Minibinder design against 5-carboxymethyl-2-hydroxymuconate isomerase

A lone proline, set where a serine-rich loop runs into a helix, marks one edge of a site on 5-carboxymethyl-2-hydroxymuconate isomerase from unclassified Armatimonadota. A script mutated a 92-residue minibinder against this target, building each mutant on the best design so far, called the template. All structures and binding outcomes here were computed, not measured.

Target sequence: MPHIILETTSDVVENQDIVDILEVLVAKLSSFESISPASIKAYHSLRHTWQIGEGGPHGFIHCEVAILSGRPEKLVQTITDGMYQALIQAFERSHQSGEAGITLELRQMEKATYRK

Starting binder: DDDDDDDDYYWFYQYIQYVNRTINKKKEAIEDYESGIVQDERARKKLRRARRIFRFLYNFLKEKKNDSEEAKRAIAELEELLDILDRLLAQQ

Predicted complex (target, then binder):
């Protein structure tokens, strides 16, 4: 049910560690109350062709975390912040060098239109 | 307010089962490496993966301060395995 969708450009140095990174991101998301480890699906998409706007880093790392809506806003912010910190730590080399932009978005799925 | 306590108990039990499954999945790679049969860089990478996830799980369980026997056993096992992994990975 929850999804972790990790997207990286092919120039990201941590791409060789993606299996480890996904495992840690699943463990981090599971650490928040009301999220069952068994329900999490995580996957990685590698981008071979991309373009960055002028003045930006050469590559990017973007993570979308999709969870069902209905949690208090403070908890949603806590999950978002915790997942972003875990993402930055997992991509520490890229973060330190600034060669890839690191972003995360938490998306809340509508209960009325979600089926499993 | 009492609903949060019930959810915490059930959720935490599921998390401990997840921790135990993770330990069991990684133990074979540690045992194989300790035996000396295969100690190449691929095997060492498996040890580093195990250490990374075990450190996360250990720190999380310690911060939760749950007094259940299941949590205490998982923390103790993670601590022992982390000591082994630190020793094995310090050898070159």
């Amino acid at each position: 049910m929850p999804h972790i969708i990790l997207e990286t450009t092919s120039d990201v140095v941590e791409n060789q560690d993606i299996v480890d990174i996904l495992e840690v991101l699943v463990a981090k998301l599971s650490s928040f109350e009301s999220i069952s480890p068994a329900s999490i699906k995580a996957y990685h998409s590698l981008r071979h062709t991309w373009q960055i706007g002028e003045g930006g880093p050469h590559g990017f790392i973007h993570c979308e975390v999709a969870i069902l809506s209905g949690r208090p806003e403070k908890l949603v912010q806590t999950i978002t912040d915790g997942m972003y910190q875990a993402l930055i730590q997992a991509f520490e080399r890229s973060h330190q060098s600034g060669e890839a932009g690191i972003t995360l978005e938490l998306r809340q799925m509508e209960k009325a239109t979600y089926r499993k | 307010d009492d609903d949060d306590d019930d959810d915490d108990y059930y959720w935490f039990y599921q998390y401990i089962q997840y921790v135990n499954r993770t330990i069991n999945k990684k133990k074979e790679a540690i045992e194989d490496y300790e035996s000396g049969i295969v100690q190449d860089e691929r095997a060492r990478k498996k040890l580093r993966r195990a250490r990374r996830i075990f450190r996360f799980l250990y720190n999380f369980l310690k911060e939760k301060k749950n007094d259940s026997e299941e949590a205490k056993r998982a923390i103790a096992e993670l601590e022992e395995l982390l000591d082994i992994l630190d020793r094995l990975l310090a050898q070159q």

The first mutant was K26Q+F60L, with one mutation each in binder helices 1 and 2. The starting binder could not be placed reliably on the target, so the old contacts were unknown. With the pair applied, binding was predicted to weaken. The mutant's placement was also uncertain, leaving no structural explanation.

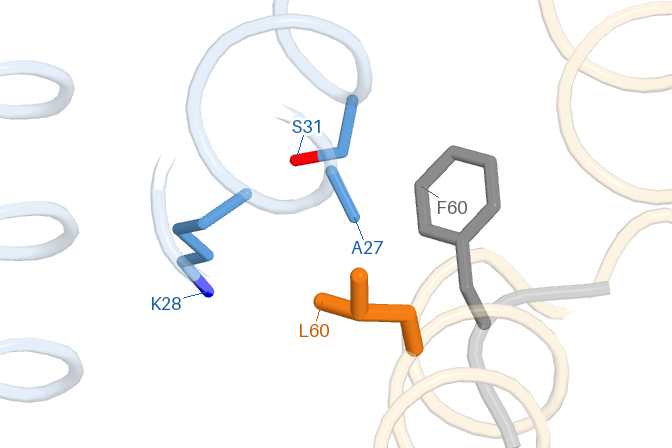
Binder F60L near target A27, K28 and S31, with the old side chain gray, the new one orange and target residues blue. Only one of the repeated predictions is pictured each time, with dashes for its possible hydrogen bonds; only those that persist from model to model count as bonds in the text.

Next came W11Y+I53H, again at positions with unknown contacts. Relative to the template, predicted affinity was lowered. No dependable binding geometry emerged to show why.

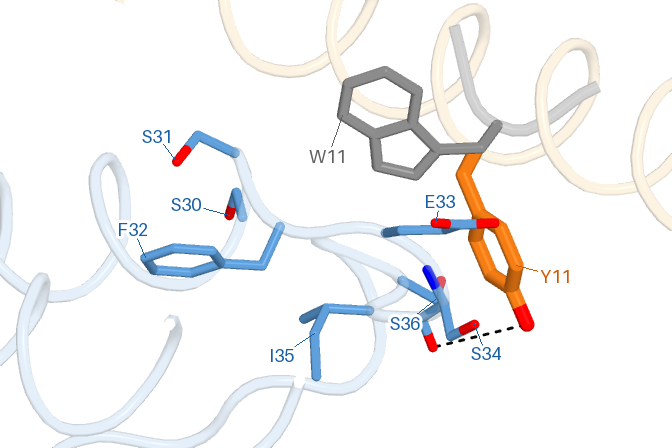
Binder W11Y beside target residues S30 through S36.

K26E+R52H replaced two positive binder residues whose partners were unknown. For modelled binding, the pair was harmful. This complex was also too uncertain to interpret.

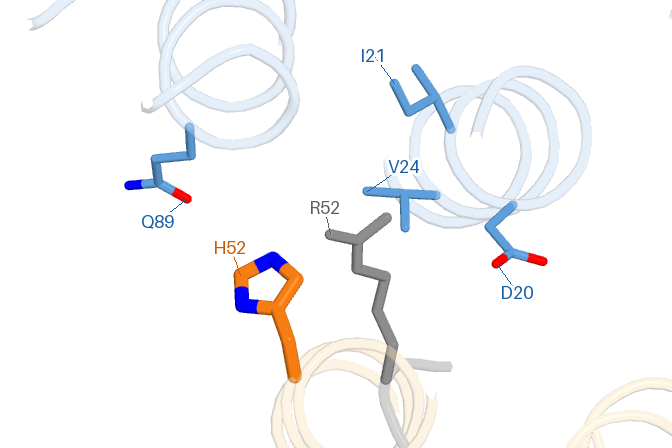
Binder R52H near target D20, I21, V24 and Q89.

Y15K+R49Y changed a helix 1 tyrosine and a helix 2 arginine, neither with established contacts. Were the binder to take on both, the expected result would be a large improvement in binding. The complex was now well defined. Binder K15 hydrogen-bonded to the backbone of target S30, F32 and I35 and lay against P37. Binder Y49 hydrogen-bonded to target D17 and rested on D17, D20, I21 and V24. The lysine's amine probably suited the carbonyls exposed at a helix end, while the ring covered a partly nonpolar surface, though their contributions could not be separated. This mutant became the template.

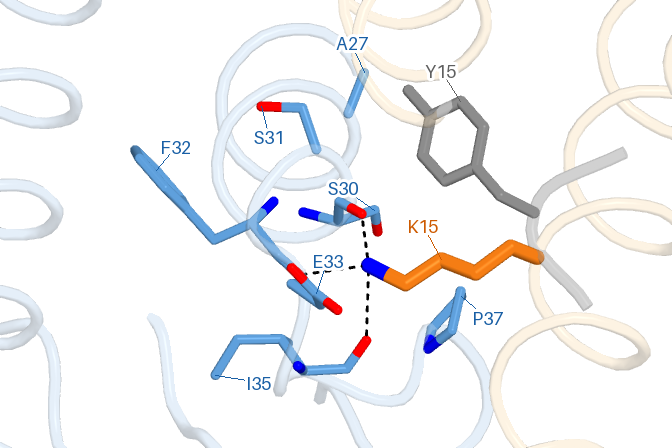
Binder Y15K with target S30, F32, I35 and P37.

In D3V+Y18M, binder D3 had formed a salt bridge with target K116, and binder Y18 had covered target A27, S30 and P37. In silico, affinity declined relative to the template. V3 found no lasting partner and M18 missed target A27, as binder F56 now did too. Losing either the charge pair or the broad ring could have been responsible.

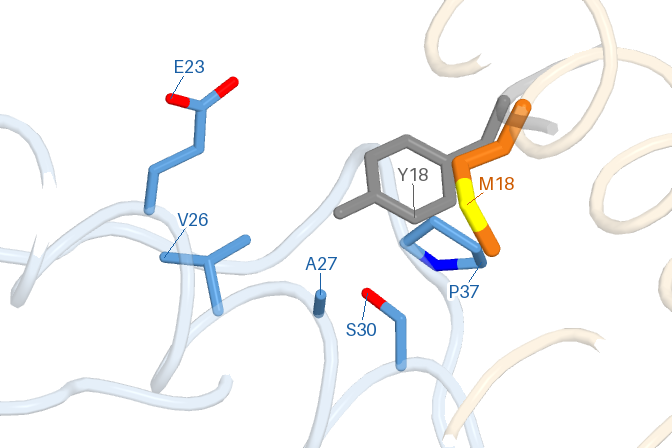
Binder Y18M near target A27, S30 and P37.

K45N+L57F altered a lysine salt-bridged to target D17 and a leucine that grazed target A27. With these applied, binding was predicted to strengthen. N45 hydrogen-bonded to D17, F57 settled against A27, and binder Y49 moved its hydrogen bond from target D17 to the backbone of target A90. Fuller coverage of the small A27 side chain or the tyrosine's new bond may have helped. Both mutations joined the template.

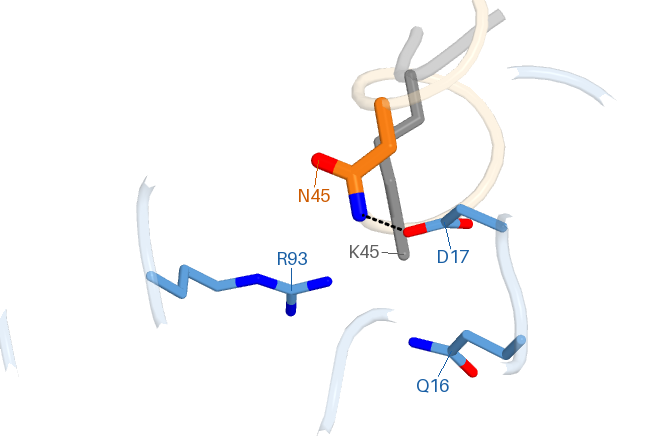
Binder K45N with target Q16, D17 and R93.

D2E+D3E lengthened two acidic binder residues that had only brushed target K116 and L68, respectively. Predicted affinity was neither raised nor lowered appreciably. Neither glutamate held a contact, suggesting that this tip of the binder contributed little. The template stayed as it was.

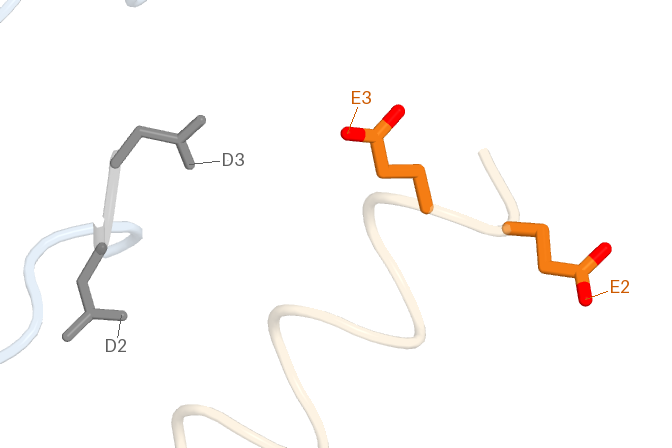
Binder D2E and D3E, with the old binder laid onto the new pose and no target residue close enough to draw.

In R48F+R52L, binder R48 had no regular partner, while R52 had a salt bridge to target E92 and a hydrogen bond to the target's Q89 backbone. For predicted binding, the pair was beneficial. F48 lay against target E92, L52 met target V24 and Q89, and binder E41 gained a salt bridge to target R93. Nonpolar packing, which can use the carbon stems of polar side chains, apparently suited this patch better than two flexible arginines. Both mutations were carried forward.

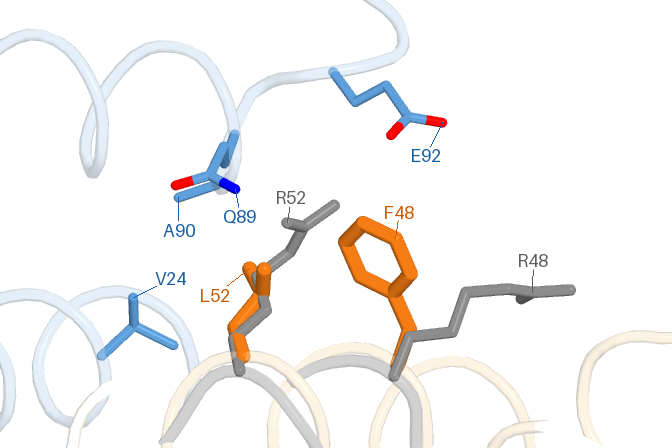
Binder R48F and R52L with target V24, Q89, A90 and E92.

F56V+N66S replaced a ring touching target V24, K28 and A86 and a loop residue with no stable contact. Were the binder to adopt them, essentially no change in binding would be expected. V56 kept only K28, so the ring's wider reach seemed dispensable. Neither mutation was kept.

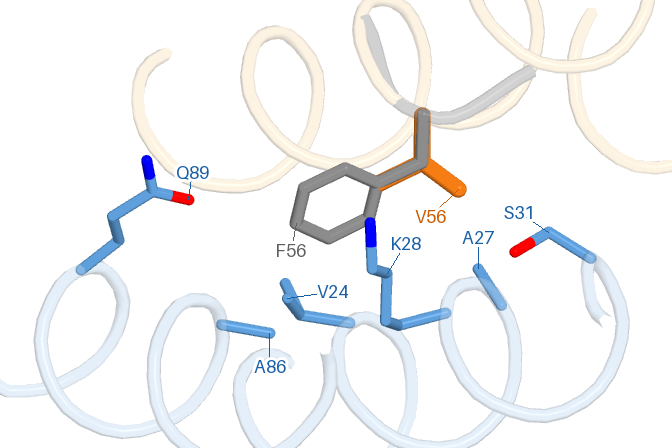
Binder F56V near target V24, K28 and A86.

In E31D+N45R, binder E31 had no steady partner and N45 had hydrogen-bonded to target D17. In silico, affinity was on par with the template, which was retained. D31 remained unengaged, while R45 formed a salt bridge to D17 and a hydrogen bond to target Q16. The bridge from binder E41 to target R93 disappeared, perhaps offsetting those gains.

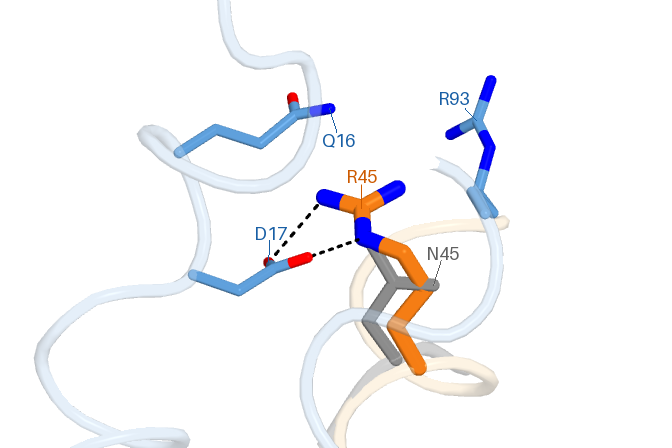
Binder N45R with target Q16, D17 and R93.

R42A+N45R paired the same asparagine replacement with removal of an arginine salt-bridged to target D17 and D20. With both applied, binding was predicted to persist about unchanged. A42 lost contact, but R45 engaged target Q16 and D17, and binder K46 paired with target D20. Neighbouring positive residues seemed able to stand in for one another. The pair was not adopted.

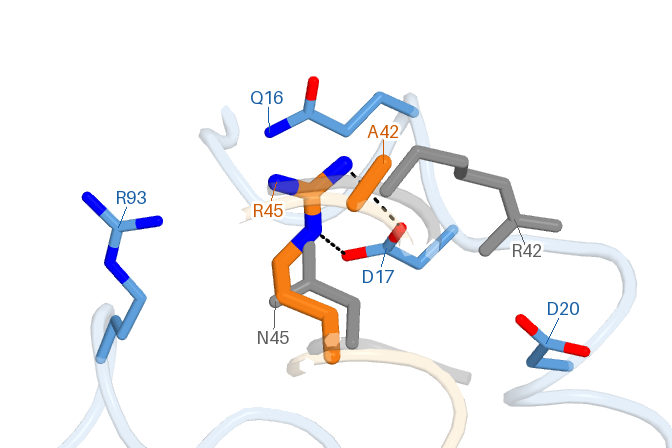
Binder R42A and N45R with target Q16, D17, D20 and R93.

Y18A+L52I changed the tyrosine over target A27, S30 and P37 and the leucine against target V24 and Q89. Relative to the template, computed affinity was lowered. A18 reached only P37, whereas I52 kept both partners. The missing ring was therefore the likelier cause, although isoleucine's different shape could also have mattered.

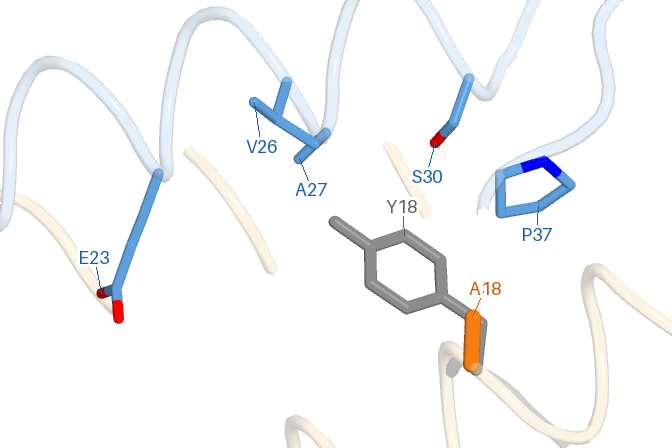
Binder Y18A near target A27, S30 and P37.

Y18N+L52D put polar side chains at those same two packing positions. For modelled binding, this was harmful. N18 hydrogen-bonded to target S30 and touched P37, D52 hydrogen-bonded to target Q89 and touched V24, and binder F48 left target E92. The new bonds probably could not repay the lost packing and the cost of holding a charge against valine.

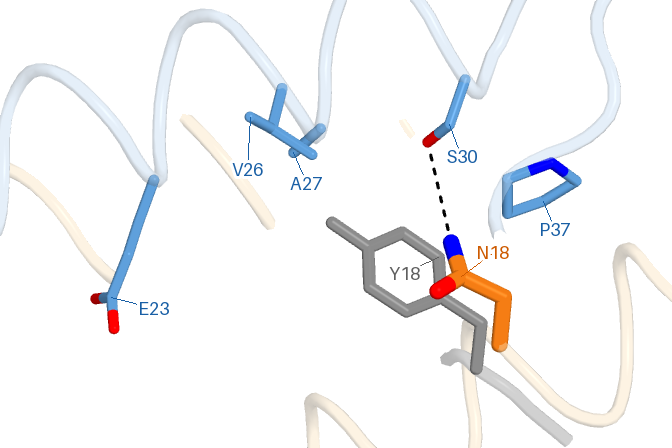
Binder Y18N near target A27, S30 and P37.

In K46H+F56V, binder K46 had only skimmed target D20, and F56 had rested on target V24, K28 and A86. Were the binder to take these on, predicted binding would stay about level. H46 hydrogen-bonded to D20 and V56 again touched only K28, further suggesting that position 56 tolerated a smaller side chain. The template was unchanged.

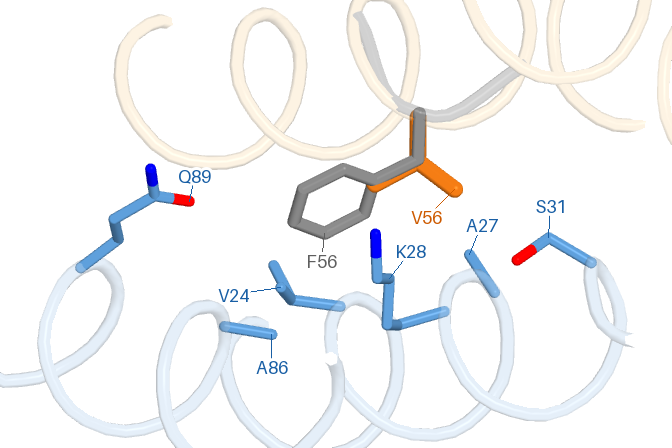
Binder F56V beside target V24, K28 and A86.

K15A+I53D replaced the lysine bonded to the backbone of target S30, F32 and I35 and an isoleucine lying on target E23, V24 and A27. In silico, affinity fell below the template's. A15 made none of those bonds and scarcely reached target P37, while D53 brought its negative charge close to E23. Both the lost bonds and the repulsion plausibly contributed.

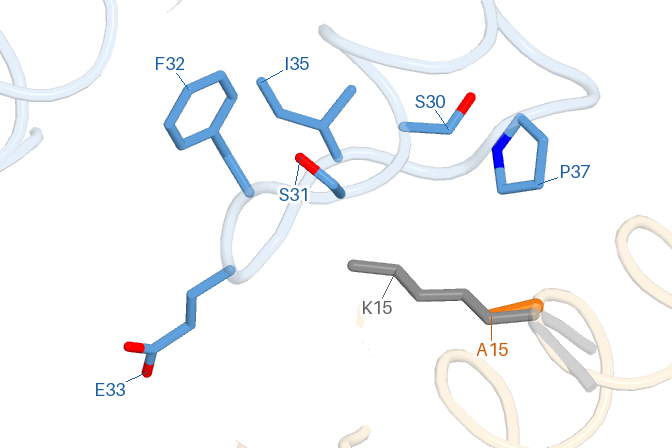
Binder K15A with target S30, F32, I35 and P37.

In N45T+Y49E, binder N45 had bonded to target D17, and Y49 had spanned target D17, D20, I21, V24 and A90. With the pair applied, binding was expected to weaken. T45 hardly met D17, and E49 lost I21 and A90 while sitting near the acidic D17 and D20. Reduced packing and like-charge repulsion were the likely costs.

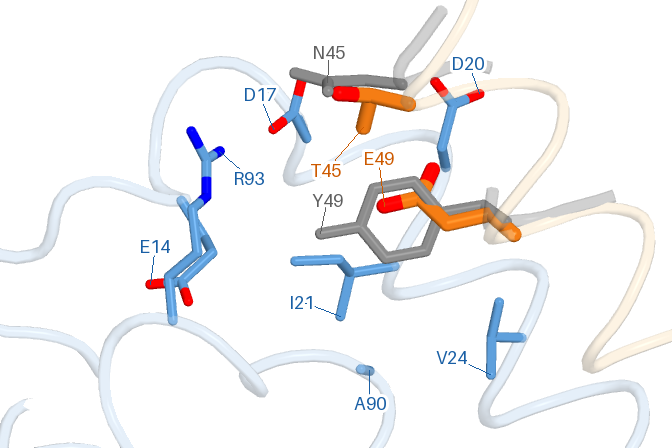
Binder N45T and Y49E with target D17, D20, I21, V24 and A90.

Y18Q+I53L changed the tyrosine on target A27, S30 and P37 and the isoleucine on target E23, V24 and A27. Relative to the template, predicted affinity was lowered. Q18 kept only P37, L53 lost A27, and binder K15 lost its backbone bonds to target F32 and I35. Poorer packing around A27 may have unsettled the neighbouring loop contacts.

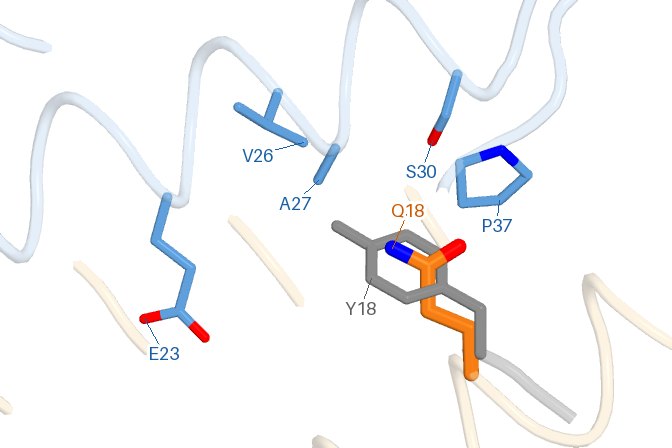
Binder Y18Q near target A27, S30 and P37.

The best design overall carried Y15K+K45N+R48F+R49Y+R52L+L57F. It had a confidently modelled interface and was predicted to bind far better than the start.

Final binder: DDDDDDDDYYWFYQKIQYVNRTINKKKEAIEDYESGIVQDERARNKLFYARLIFRFFYNFLKEKKNDSEEAKRAIAELEELLDILDRLLAQQ

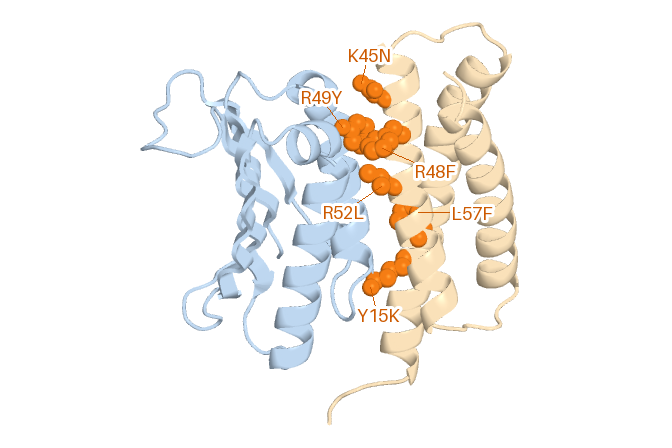
The whole final complex, with the target pale blue, the binder pale orange and side chains that differ from the start as orange spheres.

The predictions favored an interface carried by two binder helices. On helix 1, they favored lysine at 15 to bond with the backbone of target S30, F32 and I35, and tyrosine at 18 to cover target A27, S30 and P37. On helix 2, they favored tyrosine at 49 across target I21, V24 and A90, with nonpolar F48, L52, I53 and F57 over the target surface around V24, A27, Q89 and E92. The target's acidic D17, D20 and E23 were met by polar or positive binder residues: K26, R42, and asparagine or arginine at 45. Binder positions 42, 46 and 56 appeared more forgiving.

The models disfavored acidic residues at binder positions 49, 52 and 53, removal of K15 or K26, and every nonaromatic replacement tried for Y18. Since all mutations came in pairs, these preferences at single positions remained inferences.